The target was a putative bacterial pterin-4-alpha-carbinolamine dehydratase. The site comprised its largely looped N-terminal stretch, the helix that follows, and a neighbouring loop and helix from later in the chain.

Target sequence: MKLEEQTCSTNIGATPLSGRQVDGLLAQVTGWFLSGREIRREFRLKDFRQAMELVNAVASLADEQGHHPDVHISYNRVTLVLTTHAIEGLSMNDFILAARINLLPNIVMTGKAA

The starting binder was an antibody Fv: VH: QVQLQQSGAELVKPGASVKLSCKASGYNFILASVYWVKQRPGQGLEWIGEILPLFDTTNFNEKFKSKATLTVDKSSSTAYMQLSSLTSEDSAVYYCTRNGAADYWGQGTLVTVSA VL: DIQMTQSPASLSVSVGETVTITCRASENIRNYLAWYQQKQGKSPQLLVYAASNLLDGVPSRFSGSGSGTQYSLKINSLQSEDFGSYYCQHHYKYPDTFGGGTKLEIK

Here is the predicted structure of the unmutated complex.
Amino acid sequence: MKLEEQTCSTNIGATPLSGRQVDGLLAQVTGWFLSGREIRREFRLKDFRQAMELVNAVASLADEQGHHPDVHISYNRVTLVLTTHAIEGLSMNDFILAARINLLPNIVMTGKAA
Amino acid sequence: QVQLQQSGAELVKPGASVKLSCKASGYNFILASVYWVKQRPGQGLEWIGEILPLFDTTNFNEKFKSKATLTVDKSSSTAYMQLSSLTSEDSAVYYCTRNGAADYWGQGTLVTVSA
Amino acid sequence: DIQMTQSPASLSVSVGETVTITCRASENIRNYLAWYQQKQGKSPQLLVYAASNLLDGVPSRFSGSGSGTQYSLKINSLQSEDFGSYYCQHHYKYPDTFGGGTKLEIK
């Protein structure tokens, strides 16, 4: 089964994932990196419009899943930050959303441009 | 409500095998690891290993790697642990749990290995 | 393997006293530390996760603290229902390990 095929869920644990689980799951979400109790991915887009198109695509996906990243926009740069605030750490929902974000057409096109 | 219902007590002879079950309900079984923990009478806790149903991936404490086999049945939301080549050292209560900081524990299964 | 050294091994105290139990990890475990209470004949129950986060429903007289290799569980104003065994556990790297336990007896 694949992460991106799963749906974010409200009852998958009251406690954060273990450090070893995070390490294993991080390998499944290319481009995301661990920072403290968060996972992050940074994008540099060609212009502001493309940055906003990515953010809007992420917003729609996040609303569908009921789980939302923090979004930081600086002109043509977008940083997505995933964490589960209620447990002060990472949950499977963070990795499900990261995997689904990685499949957005906006990212597939830009991820090749490095 | 989240529940982890474990199978009943086992009385077995040395050299035999036993298969313990842990039936989960009240949450998405696929997305949370099942851990197994051993407690000998009057003693502390030992982590045996884990299985994540999403990927069918297992990880073991090296001490138990040749002793325990972990499997899941996704359709019944049930995790299994088989213990092989039983000795008196395997007499213990075995718990299944959800997640690494285990927010739910099964009630435990007593395994008694006796000649 | 990461060794968890828990102290004391046992403690006899009176209701109303304050108790501190400590765990020392043999290497930095990055706050991937949990505390459990186990009553006689029962399954362990989670008290604290991520070193300092109290699980919902656990009385506020319990608190966890620490970082790196040093962690503590504190029980303020001990109640009679707090007797039992206490264990720390790391879940940072494979394998998980537990502290040796602290048996808390009410005087």

All structures and binding outcomes were computed, and none was measured. Numbering is sequential along each chain; binder residues carry VH or VL, and unprefixed residues belong to the target. Each step mutated the reference, meaning the best design so far, and mutations were carried forward only where stated.

Step 1 combined VL K93W and VL Y94L in CDR-L3, where the lysine grazed R20 and the tyrosine packed against it. The pair made for an essentially unchanged predicted binder. Tryptophan remained peripheral and leucine still met R20, suggesting that this contact did not require an aromatic ring.

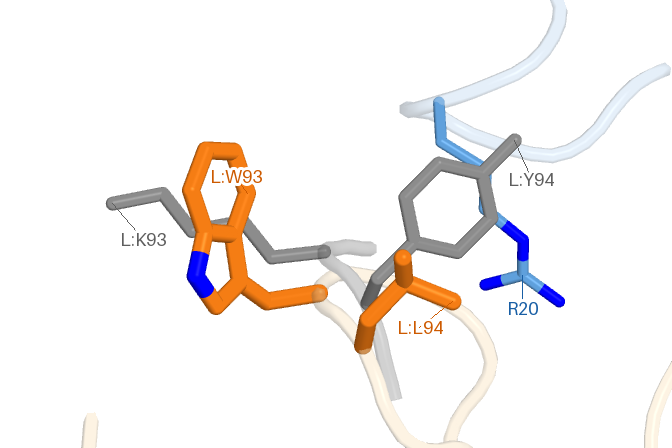
VL K93W and VL Y94L near target R20, with old side chains gray, new ones orange and target residues blue. Here and below, any dashes link polar atoms that lie close in one sampled model; the text goes by what most predictions agree on, which may be fewer bonds.

Step 2 paired VH L54Y with VH R98T. The leucine had rested on M1, L3 and Q6, while the arginine skimmed N11 through A14. With both mutations, the complex was predicted to be far less stable. Tyrosine hydrogen-bonded to the M1 and L3 backbone, but threonine made no steady contact and VH N99 lost its bond to I12. Either mutation could have been responsible.

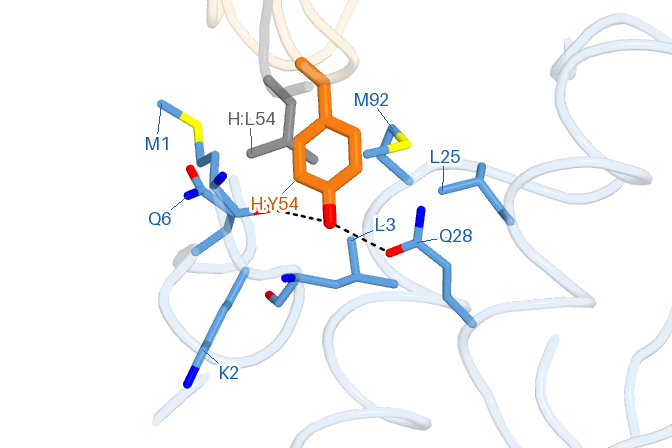
VH L54Y with target M1, K2, L3 and Q6.

Step 3 introduced VH G100N at a CDR-H3 glycine that lightly touched Q21. Predicted affinity was similar to that of the reference. Asparagine only brushed P16, S18, R20 and Q21, apparently finding room but no firm partner.

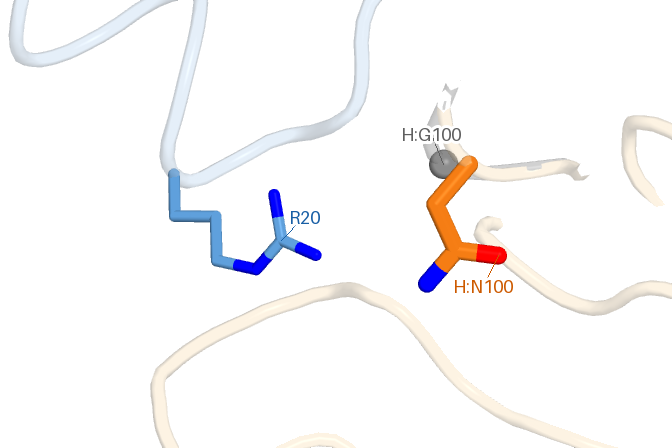
VH G100N beside target R20.

Step 4 combined VH S33P and VL D96E, replacing a serine hydrogen-bonded to Q21 and an aspartate salt-bridged to R20. Together they made for a worse predicted binder. Proline, lacking a hydroxyl, merely leaned on Q21, and glutamate only grazed S18. VH E50 gained a bond to Q21 but also lost its bridge to R20, so poorer charge pairing was a likely cause.

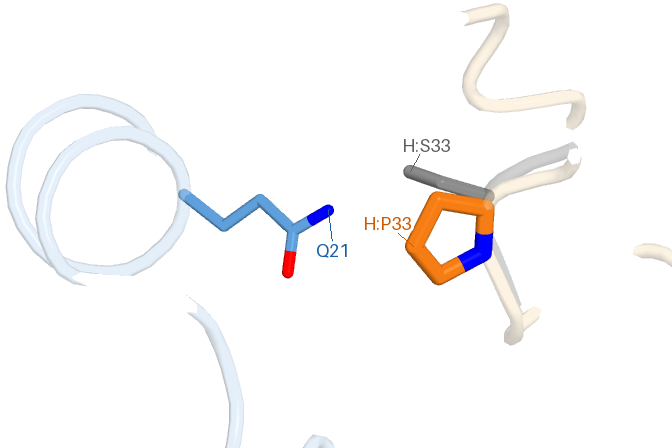
VH S33P beside target Q21.

Step 5 made VH N99D, at an asparagine hydrogen-bonded to the I12 backbone. The modelled complex became more stable, and the variant became the reference. Aspartate hydrogen-bonded to S18, formed a salt bridge with R20 and lay against Q21, which also gained a bond from VH E50. A short acidic side chain probably suited this polar, positively charged start of the helix.

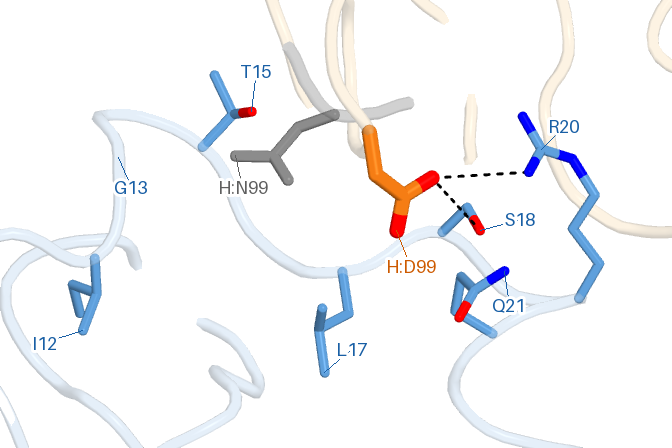
VH N99D with target I12, S18, R20 and Q21.

Step 6 tested VH A101Q, where alanine packed against T15 and bonded to it through the main chain. Predicted affinity fell below that of the reference. Glutamine kept the packing but bonded to the P16 backbone instead, while VH W47 lost its packing with R20 and VH E50 its bond to Q21. The larger side chain may have shifted the fit.

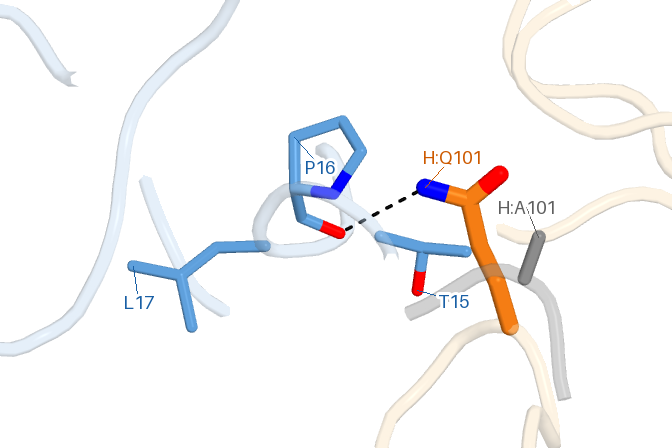
VH A101Q with target T15, P16 and L17.

Step 7 joined VH L52T to VL Y49N. The leucine had glanced off Q21, and the framework tyrosine had covered T15 and P16. The result was a far worse predicted binder. Threonine had no steady contact, asparagine retained only T15, and Q21 lost its bonds to VH S33 and VH E50. Reduced packing plausibly contributed, although neither mutation was isolated.

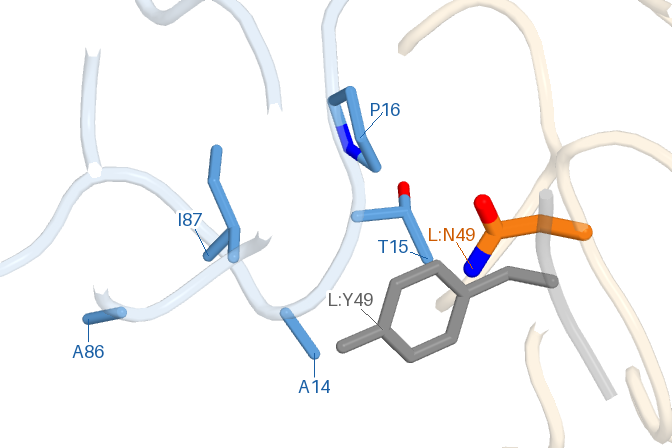
VL Y49N with target T15, P16 and I87.

Step 8 replaced the same tyrosine over T15 and P16 through VL Y49E alone. The complex was expected to be less stable. Glutamate still reached both residues, so the contacts offered no explanation; a flexible, charged side chain may have covered threonine and proline less well than a flat ring.

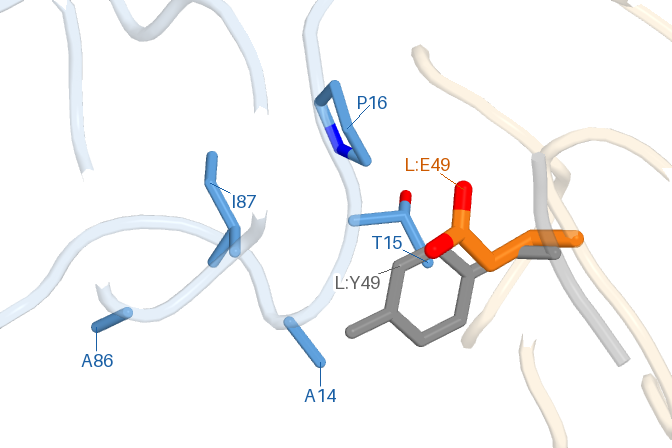
VL Y49E with target T15, P16 and I87.

Step 9 combined VH I30W, at an isoleucine resting on M1, with VL Y49L at the tyrosine over T15 and P16. Predicted affinity was far lower than for the reference. The variant could not be placed reliably on the target, leaving added bulk and loss of the tyrosine ring as unresolved possibilities.

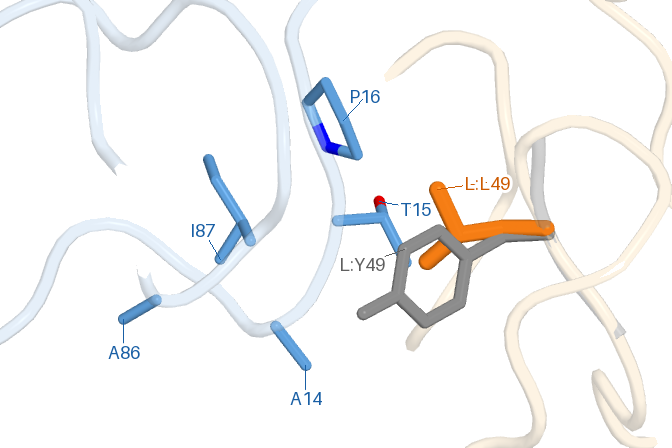
VL Y49L, laid onto the earlier design's pose, with target T15, P16 and I87.

Step 10 introduced VH L54R at the CDR-H2 leucine contacting M1, L3 and Q6. It made for a far worse predicted binder. No dependable binding arrangement emerged, but a long, charged side chain was presumably ill suited to this largely nonpolar patch.

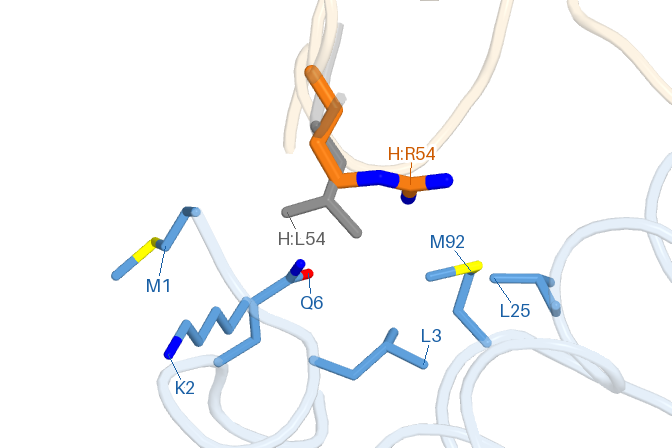
VH L54R with target M1, L3, Q6 and M92.

Step 11, VH D99E, lengthened the acid that engaged S18, R20 and Q21. The complex was computed to be less stable. Glutamate preserved those contacts, yet VH E50 lost its bond to Q21. The extra methylene may have strained the polar network, implying that reach mattered as well as charge.

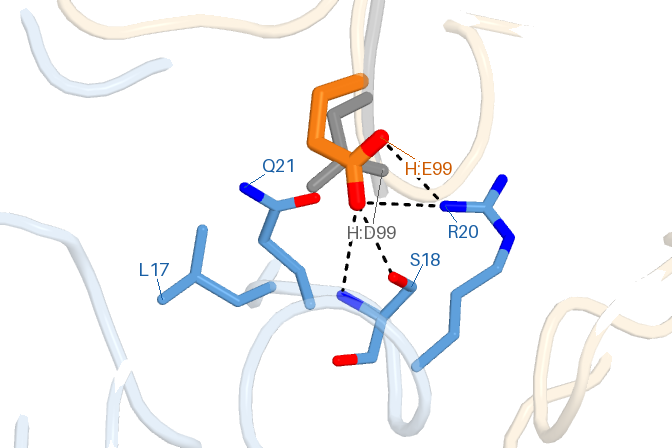
VH D99E with target S18, R20 and Q21.

Step 12 tested VH R98T alone, where arginine lightly touched G13 and A14. Predicted affinity was lower than for the reference. Threonine made no steady contact, and VH E50 lost its bond to Q21, although new bonds formed to R20 and Q21 elsewhere. These mixed changes did not clearly explain the decline.

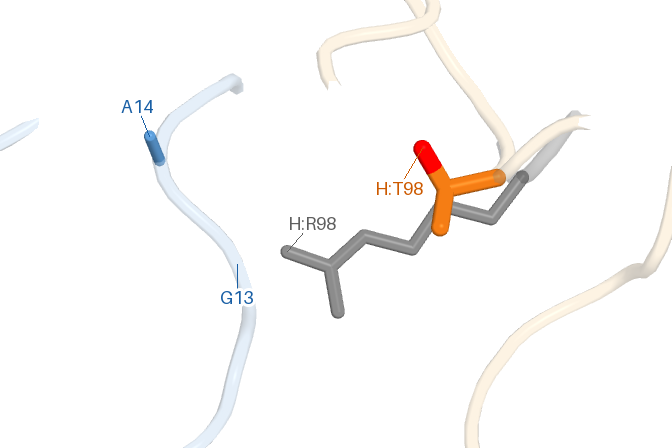
VH R98T with target G13 and A14.

Step 13 made VL H91N, at a histidine that lay against S18 and shared a backbone hydrogen bond with G19. It made for a better predicted binder and joined VH N99D in the reference. Asparagine kept both interactions. VH Y35 gained packing with R20, while VH L31 left I96 and VH S33 lost its bond to Q21. The contacts gave no clear reason, though a smaller polar residue may have fitted more easily.

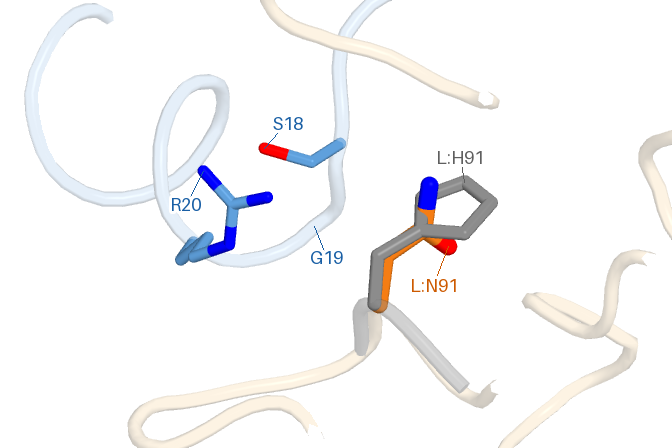
VL H91N with target S18, G19 and R20.

Step 14 paired VH L31Y with VH R98S. The leucine had contacted Q6 and M92, and the arginine had skimmed G13 and A14. The complex was predicted to be more stable, and both mutations entered the reference. Tyrosine spanned Q6, S9, M92 and I96 and hydrogen-bonded to the T7 backbone, whereas serine only brushed T15. VH N28 gained bonds to S9 and N11 and VH L52 met M92, although VH I30 and VH L54 left M1. Broader CDR-H1 contact was a plausible reason, but the gain could be assigned only to the pair.

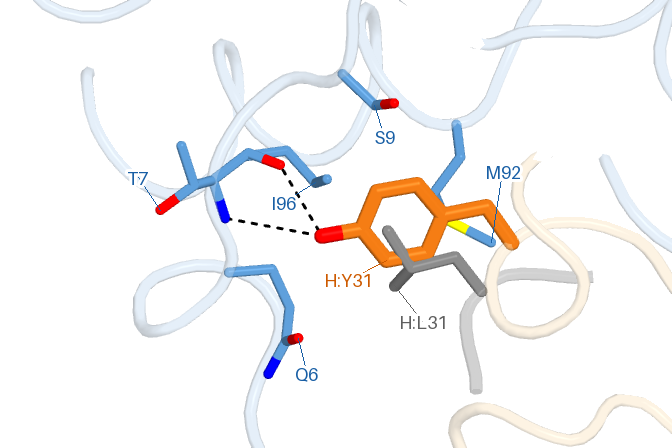
VH L31Y with target Q6, T7, S9, M92 and I96.

Step 15 combined VH G26A and VL K93N, at residues in marginal contact with N11 and R20, respectively. Predicted affinity was far below that of the reference. Alanine had no steady contact and asparagine remained marginal. VH S33 lost its packing with Q21, VH L52 left M92, and VH D99 lost its bond to the S18 backbone. Removing glycine may have altered the loop's shape, but the mutated residues' own contacts explained little.

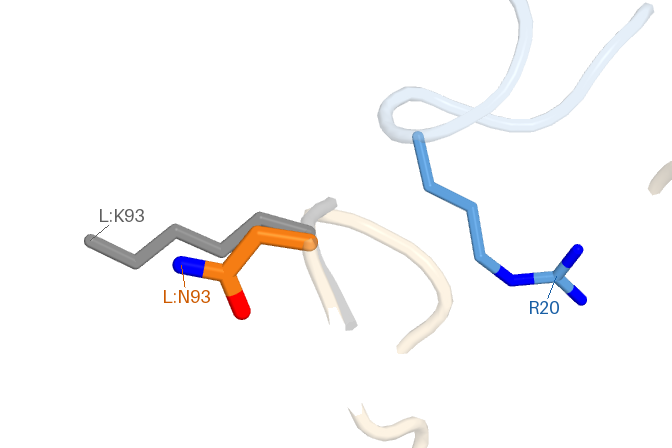
VL K93N beside target R20.

Step 16 introduced VH A102N, where alanine rested on T15 and bonded to it through the main chain. It made for a worse predicted binder. Asparagine hydrogen-bonded to T15 without the packing, and backbone bonds from VH D99 to T15 and from VL A50 to R37 disappeared. A small residue probably let CDR-H3 lie closer to the target.

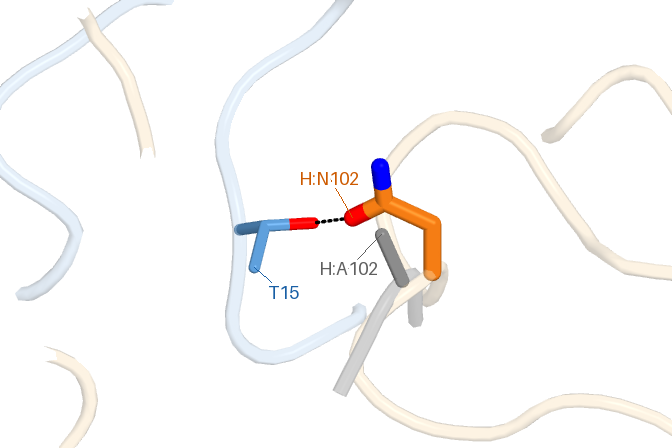
VH A102N beside target T15.

Step 17, VH L54G, removed a side chain that now lay against Q6 and M92. The complex was predicted to be far less stable. No trustworthy placement was obtained; lost nonpolar packing and a more flexible loop were both plausible causes.

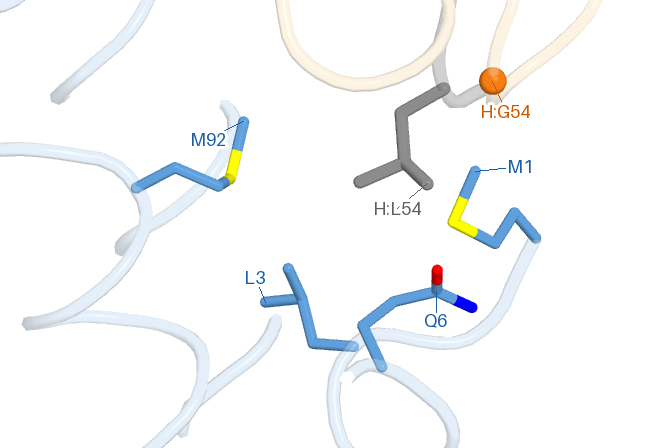
VH L54G with target M1, L3, Q6 and M92.

The best design was that of step 14, carrying VH L31Y, VH R98S, VH N99D and VL H91N. Its interface was modelled with confidence, and it was predicted to bind far better than the starting Fv.

Final sequence: VH: QVQLQQSGAELVKPGASVKLSCKASGYNFIYASVYWVKQRPGQGLEWIGEILPLFDTTNFNEKFKSKATLTVDKSSSTAYMQLSSLTSEDSAVYYCTSDGAADYWGQGTLVTVSA VL: DIQMTQSPASLSVSVGETVTITCRASENIRNYLAWYQQKQGKSPQLLVYAASNLLDGVPSRFSGSGSGTQYSLKINSLQSEDFGSYYCQHNYKYPDTFGGGTKLEIK

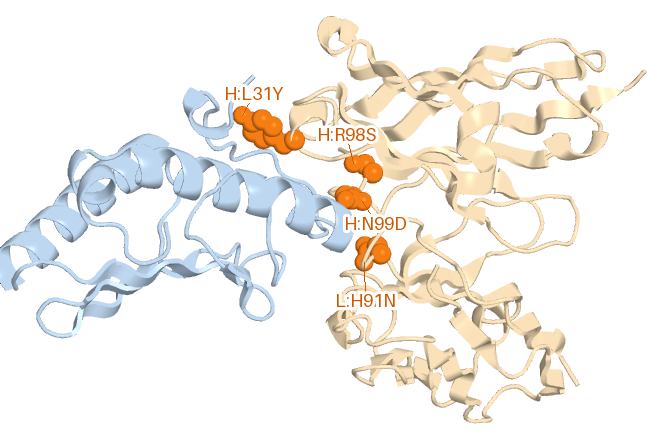
The final complex, with the target pale blue, the binder pale orange and side chains that differ from the start as orange spheres.

Overall, the predictions favored an acidic surround for R20, supplied by VH E50, VH D99 and VL D96, with aspartate preferred to asparagine or glutamate at VH 99. Next to it, asparagine was preferred to histidine at VL 91, against S18. The loop around T15 and P16 was best met by the CDR-H3 backbone, with small alanines at VH 101 and VH 102, and by tyrosine at VL 49. The patch around Q6 and M92 favored leucine at VH 54 and, as tested together with VH R98S, tyrosine at VH 31.

The predictions argued against lengthening the acid at VH 99, placing larger amides at VH 101 or VH 102, replacing the ring at VL 49, and putting arginine or glycine at VH 54. VH R98T and the pairing of VH G26A with VL K93N were also disfavored, so light contact with the target did not make a position safe to mutate.